Interviewer: The target is a bacterial DUF3788 domain-containing protein: MTTENPERLIDKTETPTPERIEKHVGKRNYALWRALEEEIARRYPGVFEPDWLYGGKKHGWSLRYKKNRSFCTLIPEKNRFALCIVFGVEEQAKVETIKEELQPIVREQYDAAAVYHDGKWLLLGVSNKADLKDVLALLAIKRSPKIIK

The starting nanobody, numbered sequentially, is: QVQLVESGGGLVQPGGSLRLSCAASGSTFTVVSSGWYRQAPGKQRELVAHIDEGGDIDYADSVKGRFTISRDNAKNTVYLQMNSLKPEDTAVYYCNERRAPPPPGGGEYPPLTESWGQGTQVTVSS

Predicted starting complex, target first:
């Protein structure tokens, strides 16, 4: 029996609209979602064309940022959202150089993240500005931003 | 890392049948969905048929009743049975798969990976 995941957007009839995302993740979390999208666009102008993927009733809809390789995936969930980053071996070595700058909880989640044949799969919830800052630092490991602070 | 290899294309007369196969290798991730897409010269790639892990199937209106998608998990292969072929079915047919690793614990589902095959030509002409 297929189990539905009520935490995800699972209705396949329509690609998620901004209104559906906001309603599902909540106003506060949608503001963080938009801030992340805006920062990615600012730091990587013209690089990504994000694409929505539907994964059935268990995985639901997710928004993939990709050029040649995966950059990150944003996942709307009930009253929150998650971000997935997959780090290859070389990228994992680079994360080690910035780990002391990450929040302890993010560092713990990175260390515990599952490793598969294509890399280490970090799945983070984003619930505040500090999370967003850590996410952007981790994304810079995947691809150097055009805008440097 | 996932390699998808399509086979079974060719030249066939209108009204004929072909069975396309797409064999996957190179990953132990669970198949979440499989699909067939097609692209005729000068046209956009379009969905033909899609099947998800729960067995829910969608077809393009233009192929309903003529095409059947199926998946054999033991052989890691997805099929497209194409019957009553028409000249407008002429295209390169591409296999698509979306896969996910096992949940890492705590019940969270990771996002999907996506892979495309190289394509197989189907030509329907008299």

Designer: All structures and binding effects here are computed, not measured, and may be mistaken.

Interviewer: Binder Gly54 grazes target Thr2, and binder Pro104 grazes target Tyr116. Does G54T+P104G improve complementarity at the interface?

Designer: No, predicted binding is about unchanged, so the starting design remains the parent. Thr54 rests against Thr2, while Gly104 makes no lasting contact. Packing is gained and lost elsewhere, and the effects may cancel.

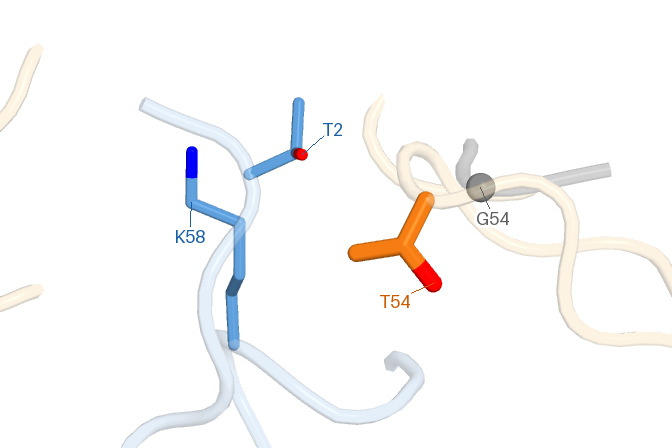
G54T with target Thr2 and Lys58, showing the old side chain in gray, the new in orange and target residues in blue. Throughout, dashed lines are the polar contacts of just the one model drawn; the text goes by what most predictions agree on, which may be fewer bonds.

Interviewer: Binder Pro111 nestles against target Thr73, Ile75, Cys84 and Trp121. How should the P111I mutant rank against the parent?

Designer: Below it in predicted binding, with no reliable bound arrangement. Isoleucine is also nonpolar, so this patch probably favors proline's compact ring or the backbone shape it imposes.

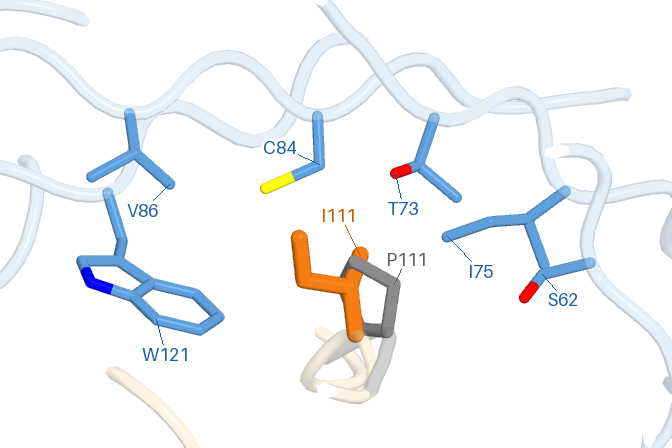
P111I with target Thr73, Ile75, Cys84 and Trp121.

Interviewer: Binder Tyr109 touches target Lys58 and His59 and makes a backbone hydrogen bond to Arg8. Binder Glu114 forms a salt bridge with target Arg64, near the like-charged Asp51. Does Y109F+E114F strengthen the binder's hold?

Designer: No, modelled binding gets weaker, and the binder's placement is uncertain. Losing the salt bridge could outweigh any relief from repulsion, though this mutant cannot separate the edits.

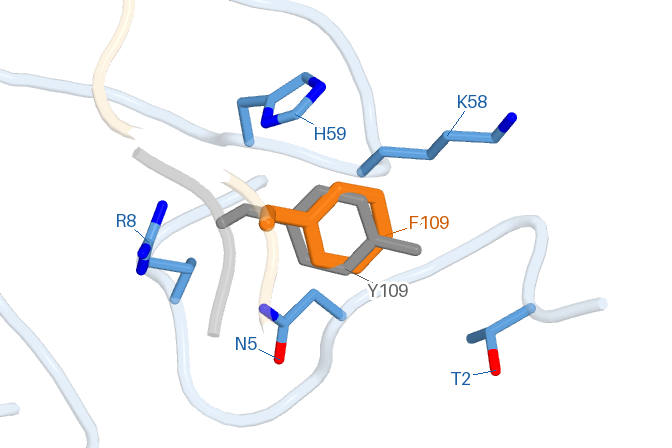
Y109F with target Arg8, Lys58 and His59.

Interviewer: Does Y109F alone, beside those same target residues Arg8, Lys58 and His59, make the binder stickier?

Designer: No, it is predicted to be about equally sticky, so the parent stays. Phe109 keeps those contacts, suggesting that the hydroxyl is dispensable and that E114F drives the previous loss.

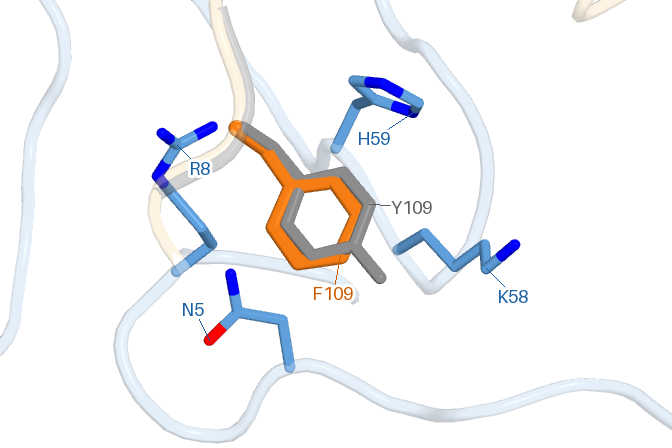
Y109F with target Asn5, Arg8, Lys58 and His59.

Interviewer: P104R replaces the binder proline that brushes target Tyr116. Which binds more tightly, mutant or parent?

Designer: The mutant is predicted to, and it becomes the parent. Arg104 only skims target Ala112, Ala113 and Ala114, while binder Leu112 gains packing against target Leu53. No new salt bridge appears, and these contacts do not clearly explain the gain.

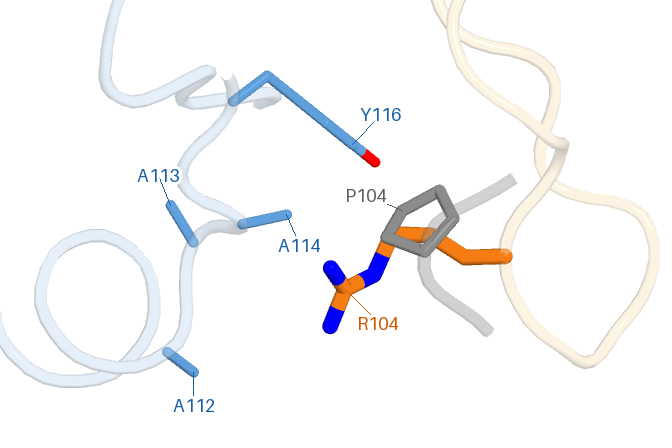
P104R with target Ala112, Ala113, Ala114 and Tyr116.

Interviewer: Binder Thr28 has no stable contact, while Pro111 occupies the target patch around Ile75 and Trp121. Does T28P+P111E improve the fit?

Designer: No, predicted binding worsens sharply, with no dependable structure for the complex. Burying a carboxylate in a largely nonpolar patch is probably costly, although Pro28 could also distort CDR1.

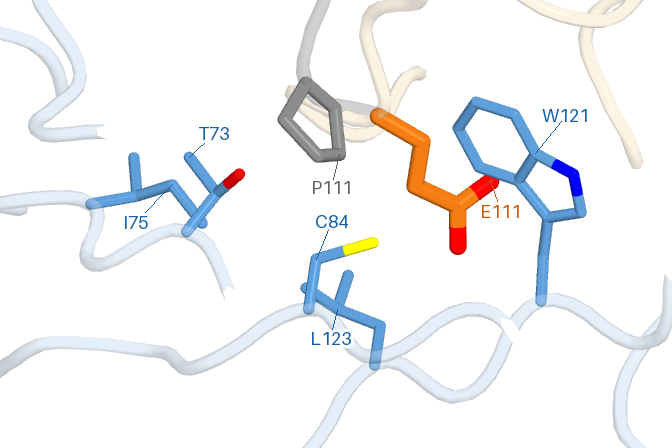
P111E with target Thr73, Ile75, Cys84 and Trp121.

Interviewer: Binder Glu53 lacks a steady partner, and Tyr109 lies against target Lys58 and His59. Where does E53G+Y109W rank?

Designer: Far below the parent in the predictions, and its contacts are unresolved. Tryptophan may be too bulky here, or glycine may loosen CDR2.

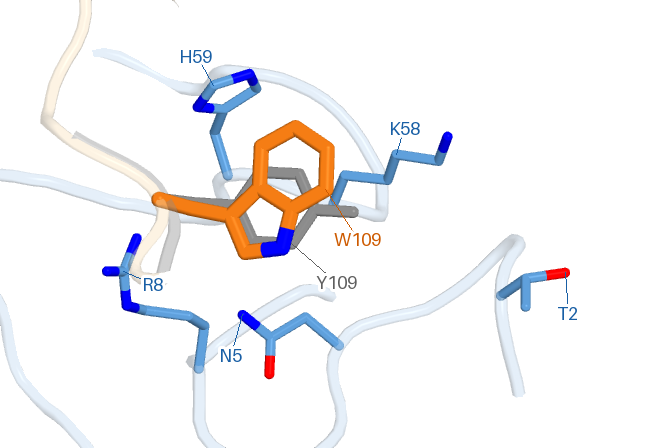
Y109W with target Arg8, Lys58 and His59.

Interviewer: Binder Pro111 and Thr113 both touch target Trp121. Does P111L+T113K strengthen the hold?

Designer: No, computed binding gets much weaker, with no trustworthy placement. Losing the ring and adding a charge nearby could each disturb packing around Trp121.

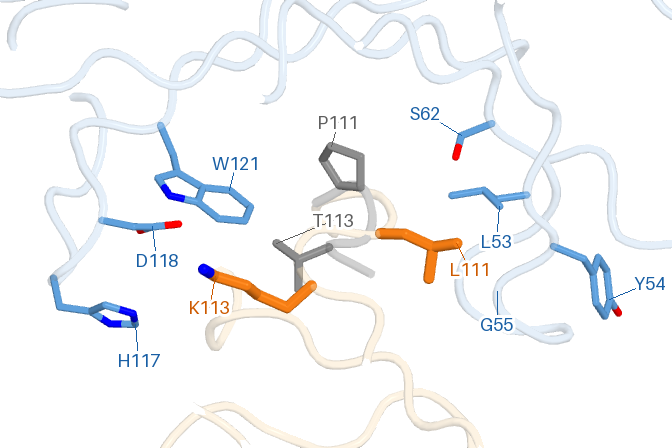
P111L+T113K with target Leu53, Asp118 and Trp121.

Interviewer: E53D shortens a binder side chain that has no regular target contact. Is the mutant stickier?

Designer: No, it is expected to be about equally sticky, and it is not kept. Asp53 also finds no steady partner, so preserving the charge presumably changes little.

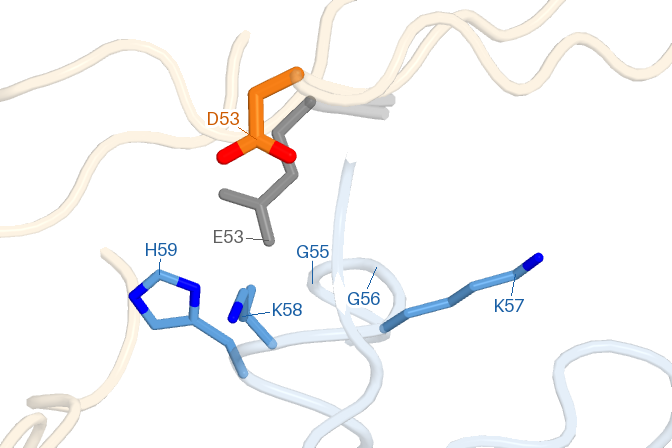
E53D with target Lys57, Lys58 and His59.

Interviewer: Binder Pro101 leans on target Tyr116 and Trp121, whereas Thr28 has no lasting contact. Which binds more tightly, T28K+P101E or the parent?

Designer: The parent, by a wide predicted margin. The mutant cannot be placed reliably. Glutamate seems a poor substitute for a proline against aromatic rings, but Lys28 may contribute too.

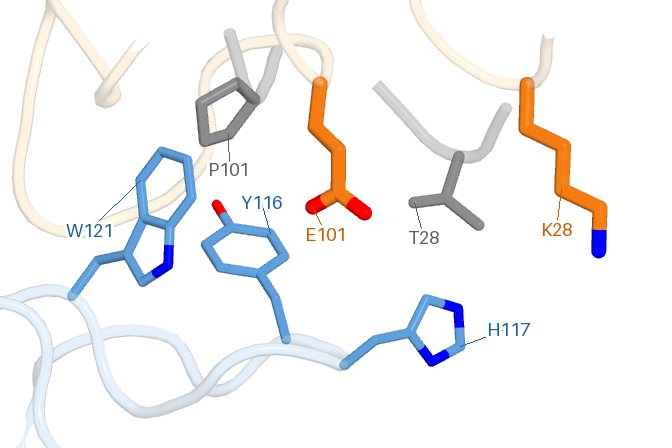
T28K+P101E with target Tyr116, His117 and Trp121.

Interviewer: Binder Asp52 makes no consistent contact, and Ala100 touches target His59. Does D52W+A100S improve complementarity?

Designer: Yes, predicted binding improves, and both edits join the parent. Trp52 lies across target Tyr54, Gly55 and Gly56, while Ser100 only brushes His59. Binder Pro102 gains packing against target Tyr116, though some packing elsewhere is lost. The glycines plausibly leave a flat surface suited to a broad ring, but neither edit is tested alone.

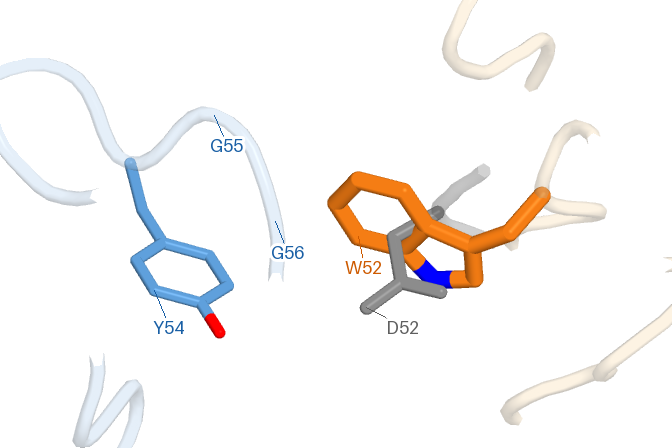
D52W with target Tyr54, Gly55 and Gly56.

Interviewer: Binder Phe29 contacts target Tyr116, His117 and Trp121, and binder Leu112 contacts target Gly55 and His59. How should F29I+L112I rank?

Designer: Far below the parent in modelled binding. The binder shifts: Ile29 keeps only Tyr116, and Ile112 moves to target Thr73, Cys84, Val86 and Trp121. Salt bridges form to target Lys57 and Lys58, but the hydrogen bonds from binder Arg98 to target Tyr54 and from binder Tyr109 to target Arg8 disappear. Either isoleucine may fit poorly enough to unseat the loops.

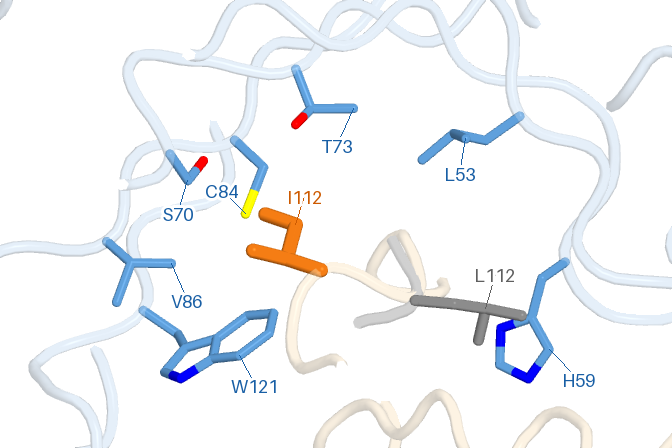
L112I with target His59, Thr73, Cys84, Val86 and Trp121.

Interviewer: P111K puts lysine where the binder meets target Thr73, Ile75, Cys84 and Trp121. Does that make it stickier?

Designer: No, it is predicted to be far less sticky, with no clear binding mode. Burying a charge probably hurts, but since isoleucine also loses here, proline's shape seems to matter as well.

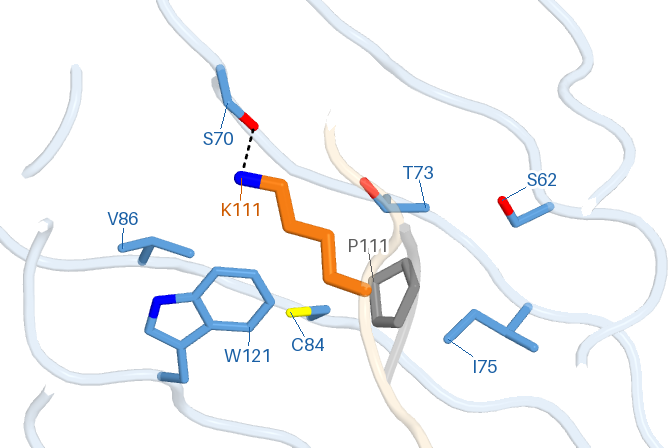
P111K with target Thr73, Ile75, Cys84 and Trp121.

Interviewer: Binder Tyr109 meets target Arg8, Lys58 and His59, and binder Pro110 touches target Trp121. Does Y109L+P110L strengthen the hold?

Designer: Yes, predicted binding strengthens, and this becomes the parent. Leu109 keeps its contacts, including the backbone hydrogen bond, and adds packing against Arg8. Leu110 reaches target Tyr116 and Leu123 as well as Trp121, and binder Asp56 gains a salt bridge to target Lys57. Wider nonpolar coverage is a likely reason, though the credit belongs to the pair.

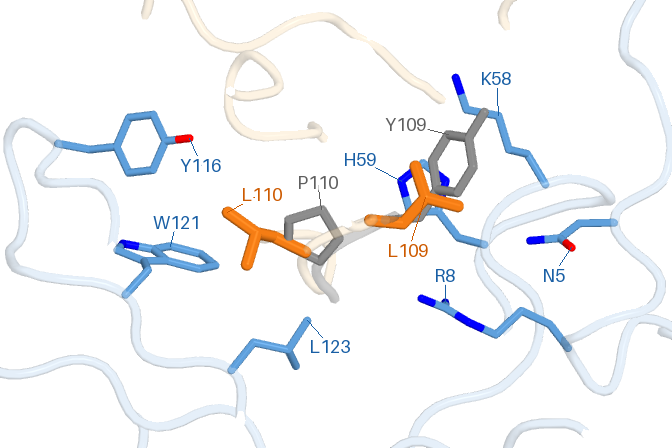
Y109L+P110L with target Arg8, Lys58, His59, Tyr116, Trp121 and Leu123.

Interviewer: G54D replaces the binder glycine that grazes target Thr2. Which binds more tightly, mutant or parent?

Designer: Neither; the predictions look equivalent, and the parent stays. Asp54 just reaches target Lys57, perhaps too loosely for the opposite charges to help.

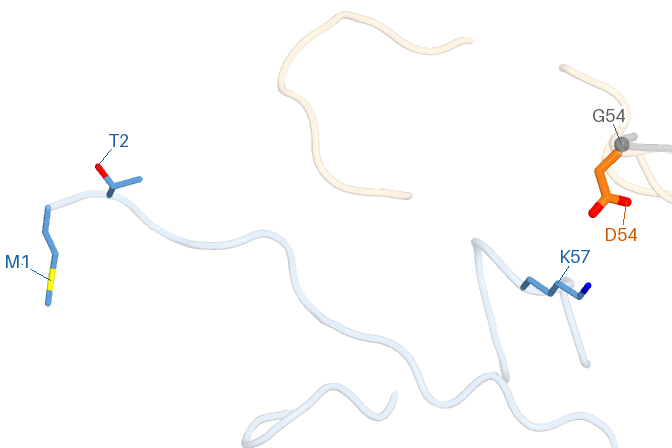
G54D with target Met1, Thr2 and Lys57.

Interviewer: Which design is best overall?

Designer: The one carrying D52W+A100S+P104R+Y109L+P110L. It has a confidently modelled interface and is predicted to bind far better than the start: QVQLVESGGGLVQPGGSLRLSCAASGSTFTVVSSGWYRQAPGKQRELVAHIWEGGDIDYADSVKGRFTISRDNAKNTVYLQMNSLKPEDTAVYYCNERRSPPPRGGGELLPLTESWGQGTQVTVSS

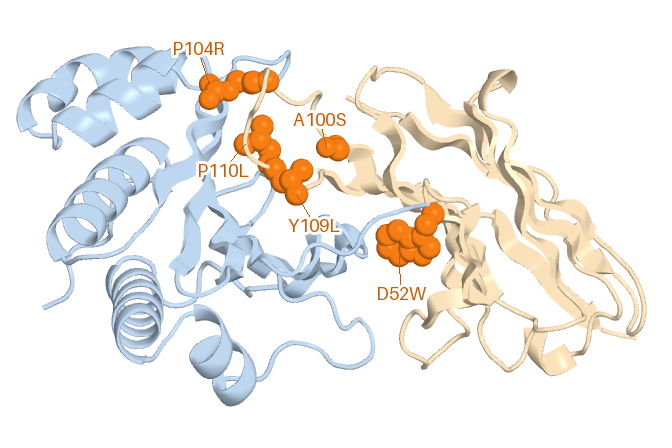
The final complex, with the target in pale blue, the binder in pale orange and side chains that differ from the start as orange spheres.

Interviewer: What does this target want from a binder?

Designer: The predictions favor closely fitted nonpolar packing around target Tyr116 and Trp121, supplied by binder Phe29, Pro101, Leu110 and especially Pro111. They also favor the pair of edits that lays binder Trp52 over target Tyr54 through Gly56. Binder position 109 keeps its backbone hydrogen bond with tyrosine, phenylalanine or leucine, and arginine helps at 104 for unclear reasons.

Around that core, the favored design pairs binder Asp56, Asp58 and Glu114 with target Lys57, Lys12 and Arg64, respectively, and bonds binder Arg98 to the backbone of target Tyr54.

The predictions argue against replacing Pro111, particularly with a charged residue, and probably against E114F. P101E, Y109W, T113K, F29I and L112I are also suspect, though each appears only in a double mutant. Small edits at binder positions 53 and 54, such as E53D and G54D, offer no predicted gain.